# A nanobody against a putative restriction endonuclease domain

The target is a putative restriction endonuclease domain-containing protein from Actinomycetes, or possibly one domain of it: MPGSVEAIQHVDLDLELVPADQPGHSRRPDLVVVHRSAVERVHAERGLLRASEALLVVEIVAPGSQRTDSVAKRGEYADAGIPHHWIVDITEPVSLVACHLAGDIGYQDDGAVTGTFTATEPLPVRIDLIALL

The starting design is a nanobody (VHH) of 120 residues: QVQLQESGGGLVQAGGSLRLSCAASGSISSFDLMGWYRQAPGKEREQVAGILSNGNTFYADSVKGRFTISRDNDTVYLQMNSLKPEDTAVYYCAALQLKFGGLFELKSYWGQGTQVTVSS

Predicted structure:
């Protein structure tokens, strides 16, 4: 089966932004999508998932001062080369911003979506944001 | 399956306090959000307070400074101080989880609700 992927909640992800001989820079996204081979590697090596193995990272955010933290993470995930980053804001109405890497300019997005979110990249998805509340 | 059970509601005079509890059956560490919602008669349900898996909390403006959400293992609490008649509502414990099972879902789980009545 080609292209099998795994979605993993609340796992440490090495961003690979520092040299290997130094303490790593990692984040713990709310969800990470990786190829299955990355999971197999981590089990065999007892290490961390790596940004180079990630197709998507998802962060769930809440109202308040935490918007600054979301901006910093967006920049770091783009610097790490992660193709897709979704930001889910649980403030009613629930919304999703889908970011994707666009060459030299980092992440691009088409603004917040409410109601139903659909995408074909990095994988086919349909999320009913209204049905959750 | 996940089930949420609220307790601690009741009748209290204005200015009083109540503490709501929500016990989850299942692993609480897998939720992205646990929190409290309320619905007064004839009104829309509203978010009251929440706690994210990373420990960050948030509150509705109407309850800031009076309500405190906290977590102790598998139980989430809402300490409600300086209660006002406007706080009268059914309070629901809720949890949200981002799931992947062929499709991504933001799955919600709800308790049955506990009545809070604040008399003037």
């Amino acid at each position: 089966m080609p292209g099998s992927v795994e979605a993993i909640q609340h796992v440490d992800l090495d961003l690979e932004l520092v040299p290997a001989d130094q303490p790593g820079h990692s984040r713990r996204p709310d969800l990470v999508v990786v190829h299955r081979s990355a999971v197999e590697r981590v089990h065999a090596e007892r290490g961390l998932l790596r940004a180079s193995e990630a197709l998507l990272v998802v962060e769930i955010v809440a109202p308040g001062s935490q918007r600054t933290d979301s901006v910093a993470k967006r920049g770091e995930y783009a610097d790490a080369g992660i193709p897709h980053h979704w930001i889910v804001d649980i403030t009613e109405p629930v919304s999703l911003v889908a970011c994707h890497l666009a060459g030299d300019i980092g992440y691009q997005d088409d603004g917040a979506v409410t109601g139903t979110f659909t995408a074909t990249e990095p994988l086919p998805v349909r999320i009913d944001l209204i049905a959750l509340l | 399956q996940v089930q949420l059970q609220e307790s601690g509601g009741g009748l209290v005079q204005a200015g009083g306090s109540l503490r709501l509890s929500c016990a989850a059956s299942g692993s609480i560490s897998s939720f992205d959000l646990m929190g409290w919602y309320r619905q007064a008669p004839g009104k829309e349900r509203e978010q009251v307070a929440g706690i994210l898996s990373n420990g960050n909390t948030f509150y509705a403006d109407s309850v800031k400074g009076r309500f405190t959400i906290s977590r102790d293992n598998d139980t989430v609490y809402l300490q409600m101080n300086s209660l006002k008649p406007e706080d009268t509502a059914v309070y629901y414990c809720a949890a949200l989880q981002l799931k992947f099972g062929g499709l991504f879902e933001l799955k919600s789980y709800w308790g049955q609700g506990t009545q809070v009545t604040v008399s003037s």

The site on the target is largely hydrophobic. Its strands supply Leu31, Val58, Ile60, Trp86, Val88, Val125 and Ile127, its loops add Ala62, Pro63 and Ile90, and the chain ends in Leu132 and Leu133. Gln9, His10 and Asp30 provide polar groups. The nanobody meets this surface with its three binding loops, CDR1, CDR2 and CDR3, and with part of its framework. Numbering is sequential along each chain and follows no antibody scheme.

The structures and outcomes described here are computed predictions, plausible but untested by experiment. Each variant is made from the best design so far and compared with it.

1. Methionine in place of Phe58, in CDR2, is predicted to impair binding. The phenylalanine ring rests against the target's Ala62, Pro63 and Ile90, whereas the methionine variant cannot be placed on the target with confidence. A flat, rigid ring probably suits these loops better than a flexible chain, and Phe58 stays.

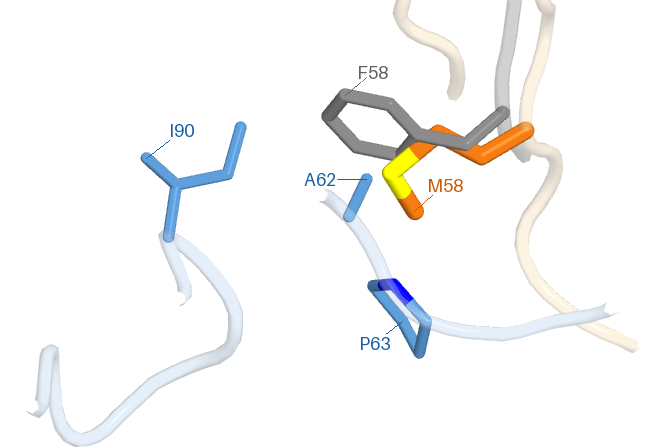
Methionine in place of Phe58 near target Ala62, Pro63 and Ile90, with the old side chain gray, the new one orange and the target's residues blue. Dashes in these pictures mark polar contacts in a single prediction; only those that persist from model to model count as bonds in the text.

2. With glycine in place of Leu52, also in CDR2, predicted affinity falls sharply. Leucine lies against the target's Ile90, and without it no reliable bound structure emerges. Glycine removes the nonpolar side chain and loosens the backbone, either of which could account for the loss.

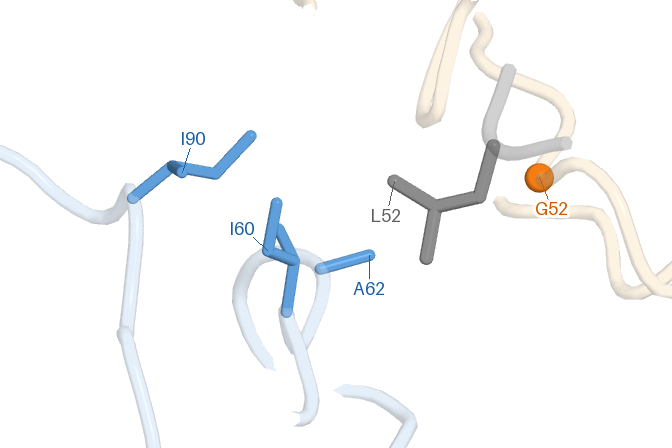
Glycine in place of Leu52, with target Ile60, Ala62 and Ile90.

3. Tyrosine in place of Leu98, in CDR3, ranks far worse. The leucine side chain sits on the target's Leu31 and Val58, while its backbone forms a hydrogen bond to target Gln9. The variant's position on the target is uncertain, but a long ring with a polar tip may fit poorly among these aliphatic residues.

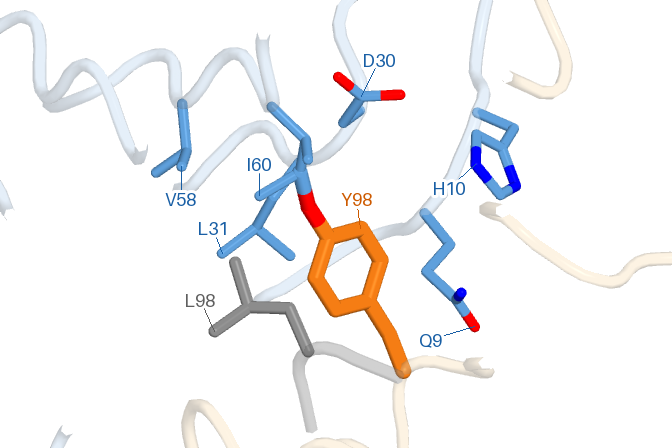
Tyrosine in place of Leu98, with target Gln9, Leu31, Val58 and Ile60.

4. Phenylalanine in place of Leu52 ranks worse. The ring exchanges leucine's contact with target Ile90 for Ile60, Val61 and Ala62. Elsewhere, binder Leu96 reaches target Ile60, but binder Gln47 loses its hydrogen bond to the target's Glu92 backbone and binder Phe104 leaves target Leu56. The extra bulk seems to disturb the surrounding fit, and Leu52 is retained.

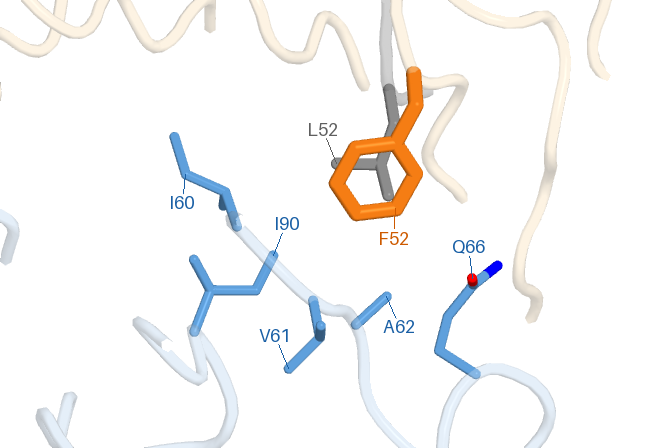
Phenylalanine in place of Leu52, with target Ile60, Val61, Ala62 and Ile90.

5. Predicted affinity rises with asparagine in place of Ser53, in CDR2. Serine touches the target's His10 and hydrogen-bonds to it. Asparagine keeps the contact without the bond, and binder Leu96 now meets target Ile90. These changes do not clearly explain the gain. The variant becomes the best design so far.

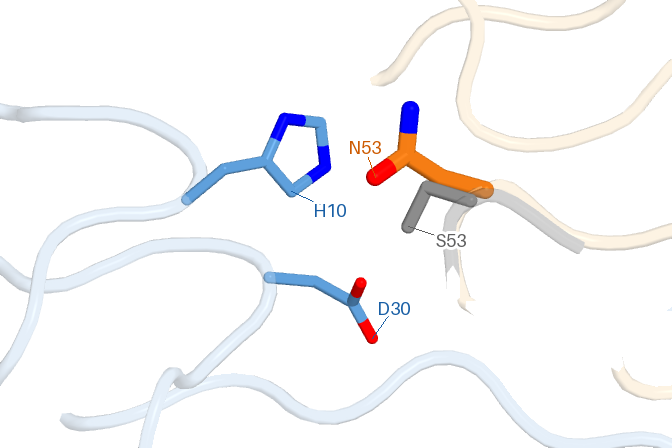
Asparagine in place of Ser53, with target His10 and Asp30.

6. Isoleucine in place of Leu106, in CDR3, is predicted to improve binding. In the best design so far, leucine contacts target Leu129, whereas isoleucine lies against Val88, Ile127 and Leu132. Binder Tyr37 also gains target Leu133, and binder Leu98 gains target Asp30 and Ile60, although contacts with the target's Val61, Thr91 and Glu92 backbone lapse. Branching nearer the backbone may fit this hydrophobic patch better. Ile106 is carried forward with Asn53.

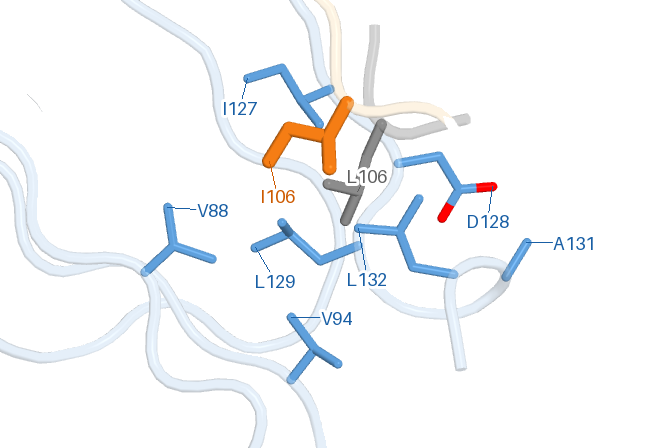
Isoleucine in place of Leu106, with target Val88, Ile127, Leu129 and Leu132.

7. Glutamine in place of Ile106 ranks far worse and yields no dependable model of the complex. Isoleucine's partners on the target, Val88, Ile127 and Leu132, have nonpolar side chains. An amide placed among them would probably give up its hydrogen bonds to water with little in return.

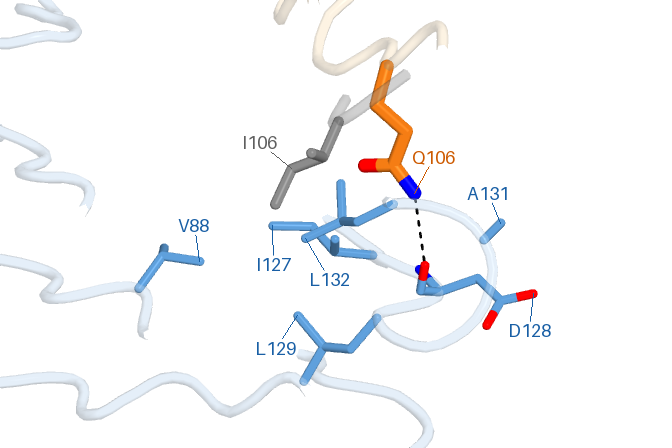
Glutamine in place of Ile106, with target Val88, Ile127 and Leu132.

8. With asparagine in place of Leu96, in CDR3, predicted affinity falls steeply. Leucine leans on the target's Leu132, while the asparagine variant has no well-defined binding arrangement. The two side chains have similar shapes, so the loss of hydrophobic character is the likely cause.

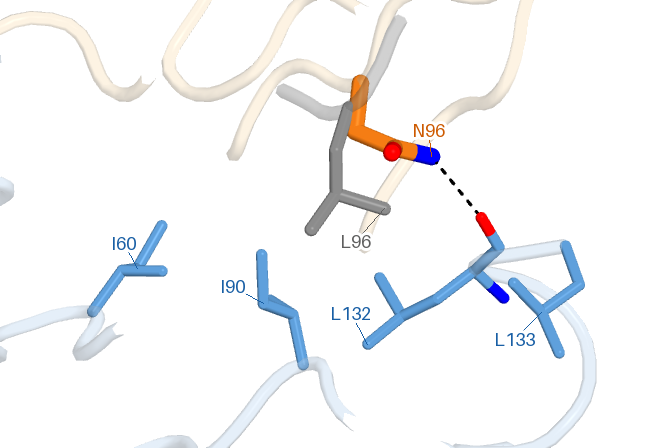
Asparagine in place of Leu96, with target Ile60, Ile90, Leu132 and Leu133.

9. Isoleucine in place of Leu33, in CDR1, is predicted to impair binding severely. The side chain keeps target Ile90 but trades Leu133 for Ile60. Binder Arg45 and Ser108 lose their hydrogen bonds to the target backbone at Leu133 and Leu132, respectively, and binder Leu98 leaves target Val58. The same exchange that helps at position 106 appears here to loosen the hold on the target's C-terminal end.

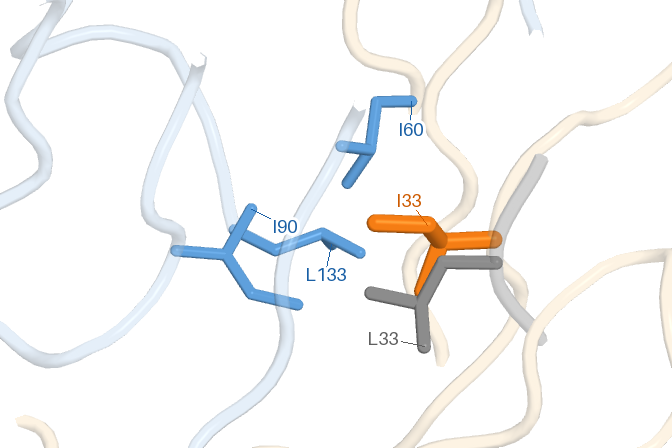
Isoleucine in place of Leu33, with target Ile60, Ile90 and Leu133.

10. Valine in place of Phe100, in CDR3, ranks better. The ring contacts target Glu6 and Ala7, while valine makes no lasting contact. Its neighbor Lys99, however, now lies against target Ala7 and Gln9 and hydrogen-bonds to the Ala7 backbone, as the backbone bond from binder Leu98 to Gln9 disappears. The benefit is probably indirect, with the smaller residue letting the loop settle differently. Val100 joins Asn53 and Ile106 in the best design so far.

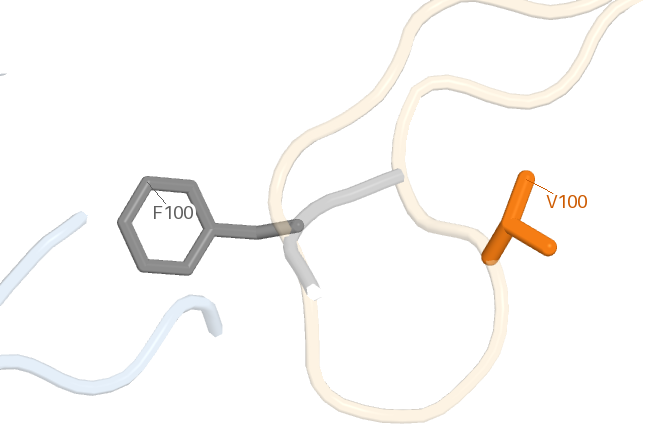
Valine in place of Phe100, with the old binder laid onto the new pose and no target residue near enough to draw.

11. Predicted affinity falls sharply with valine in place of Leu98. Leucine now spans the target's Asp30, Leu31, Val58 and Ile60, of which valine reaches only Leu31 and Ile60. Hydrogen bonds from binder Asp32 to target Gln9 and from binder Arg45 to the target's Leu133 backbone also go. Together with the tyrosine variant, this suggests a space closely matched to leucine.

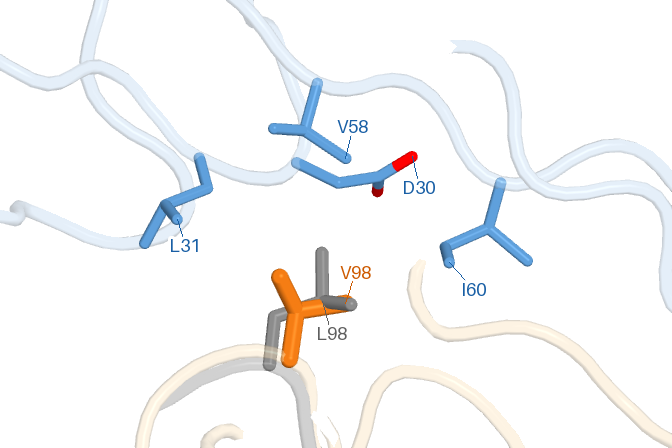
Valine in place of Leu98, with target Asp30, Leu31, Val58 and Ile60.

12. Alanine in place of Gly102, in CDR3, ranks worse. Glycine only grazes target Ala7, and alanine has no persistent partner, so direct contacts explain little. Binder Trp110 does lose its hydrogen bond to the target's Leu132 backbone. Glycine may permit a loop shape that alanine resists.

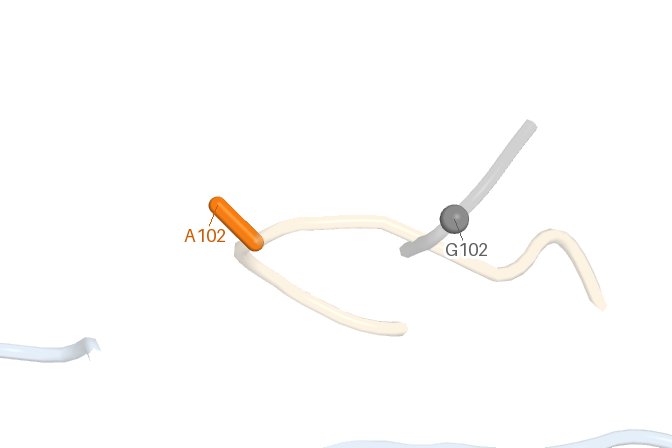
Alanine in place of Gly102, with the old binder superposed on the new pose and no target residue close enough to show.

13. Asparagine in place of Ile106 is predicted to impair binding greatly. Isoleucine at this stage contacts target Ile127 and Leu132, and no trustworthy placement is found for the variant. Since a shorter amide fares badly just as glutamine does, polarity is a likelier obstacle than length.

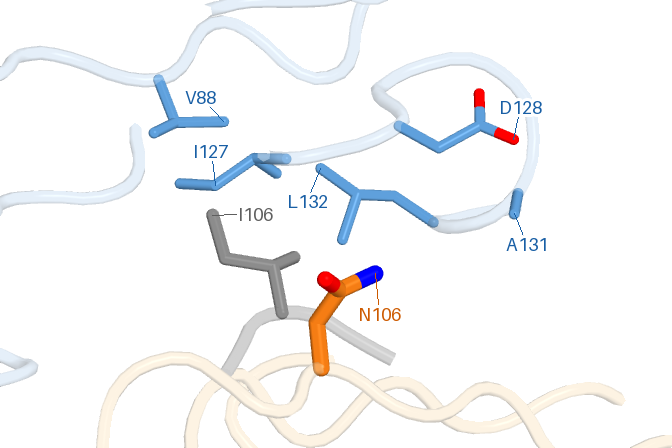
Asparagine in place of Ile106, with target Val88, Ile127 and Leu132.

14. Glutamine in place of Asp32, in CDR1, leaves predicted affinity about the same. Aspartate hydrogen-bonds to target Gln9 and His10 but sits near the like charge of target Asp30. Glutamine gives up those bonds, touches Asp30 and bonds to its backbone, while keeping contact with target Ile60. Binder Gly102 gains a backbone bond to target Ala7, and binder Leu98 loses target Val58. Gains and losses seem to cancel, and Asp32 stays.

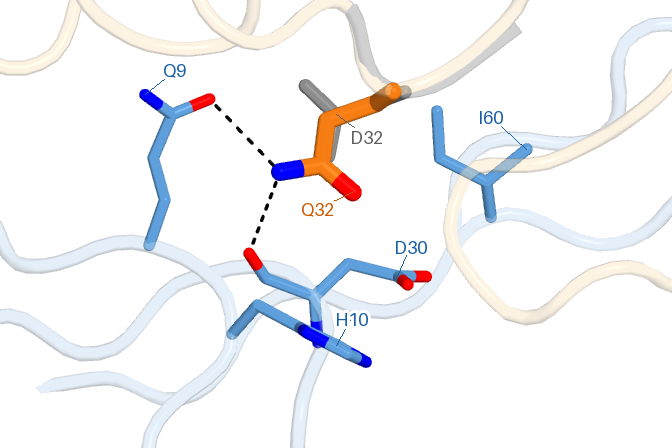
Glutamine in place of Asp32, with target Gln9, His10, Asp30 and Ile60.

15. Tyrosine in place of Ser108, in CDR3, ranks far worse. Serine touches target Leu132 and bonds to its backbone. Tyrosine instead reaches the target's Val94, Leu129, Ile130 and Ala131, bonding to the Leu129 backbone. Although binder Ile106 regains target Val88, binder Leu96 leaves target Leu132, and binder Ser30 and Arg45 lose their bonds to target Gln9 and Leu133. The ring's new contacts apparently cannot repay those it disrupts.

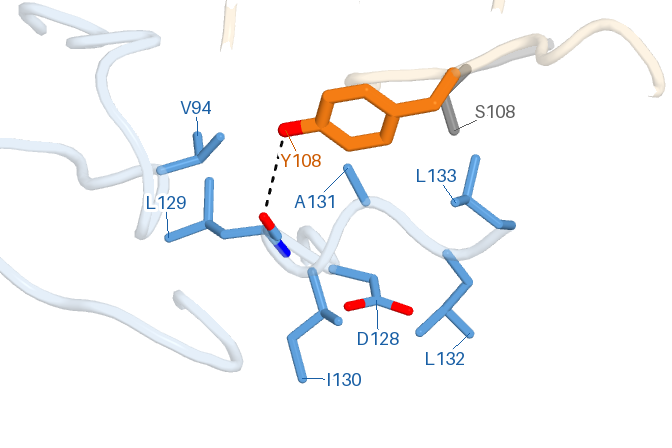
Tyrosine in place of Ser108, with target Val94, Leu129, Ile130, Ala131 and Leu132.

16. With proline in place of Phe104, in CDR3, predicted affinity falls steeply. The aromatic ring covers the target's Leu31, Val58, Trp86, Val125 and Ile127, whereas proline reaches only Leu123 and Val125. Binder Ser108 gains a bond to the target's Ala131 backbone, but binder Ser30 and Trp110 lose theirs to target Gln9 and Leu132. Proline probably leaves the hydrophobic patch underfilled and may also distort the loop.

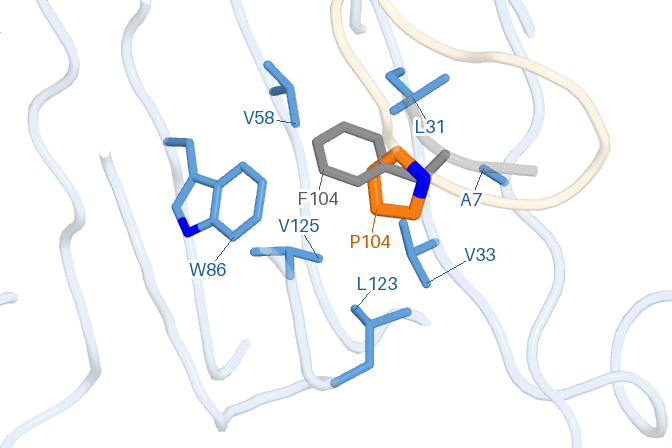
Proline in place of Phe104, with target Leu31, Val58, Trp86, Leu123 and Val125.

17. Arginine in place of Leu96 is predicted to impair binding severely. Leucine's contact with target Leu132 gives way to a salt bridge with Glu92, hydrogen bonds to the Ile90 and Thr91 backbone, and packing against Ile90 and Ala131. The nanobody shifts and gains some contacts elsewhere, but its Ser30 and Asp32 lose their bonds to target Gln9 and its Tyr37 leaves target Leu133. As with asparagine, a polar group seems ill suited here, even when it finds partners.

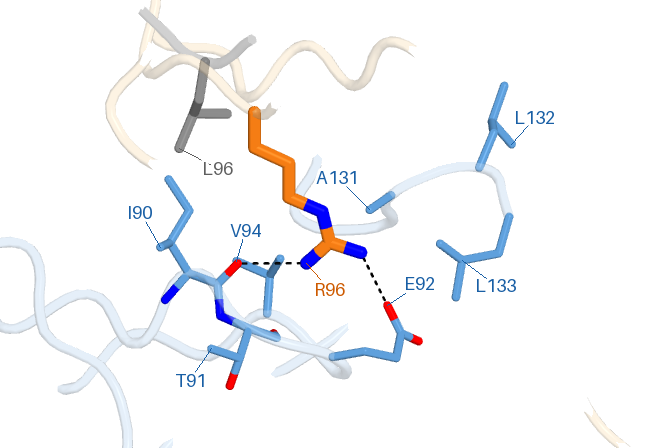
Arginine in place of Leu96, with target Ile90, Thr91, Glu92, Ala131 and Leu132.

The best design overall is variant 10, with asparagine in place of Ser53, valine in place of Phe100 and isoleucine in place of Leu106. It ranks far better than the starting design, and its interface is predicted with confidence.

Its sequence is: QVQLQESGGGLVQAGGSLRLSCAASGSISSFDLMGWYRQAPGKEREQVAGILNNGNTFYADSVKGRFTISRDNDTVYLQMNSLKPEDTAVYYCAALQLKVGGLFEIKSYWGQGTQVTVSS

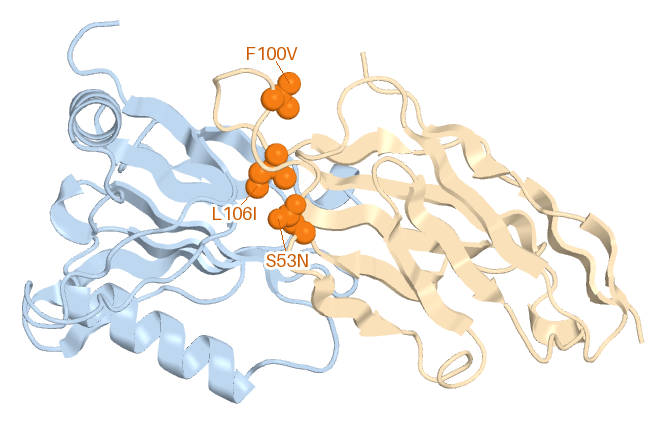
The whole final complex, with the target pale blue, the binder pale orange and the side chains that differ from the start as orange spheres.

The predictions favor a binder that covers this site with closely fitted hydrophobic side chains. In CDR3, Leu98 and Phe104 cover the target strands around Leu31 and Val58, while Leu96 and Ile106 meet target Leu132. Around target Ile90, the binder's Leu33, Leu52 and Phe58 each outrank the alternatives tried. Hydrogen bonds border this packing: binder Ser30, Asp32 and Lys99 engage the target stretch from Ala7 to His10, and binder Arg45, Ser108 and Trp110 hold the backbone of the target's C-terminal end.

Elsewhere in the binder, the predictions favor asparagine at 53, valine over phenylalanine at 100, glycine at 102 and the small serine at 108, and they accept either aspartate or glutamine at 32. They disfavor polar side chains at 96 and 106, larger or smaller replacements for leucine at 52 and 98, isoleucine at 33, loss of the aromatic ring at 58 or 104, and a bulky ring at 108.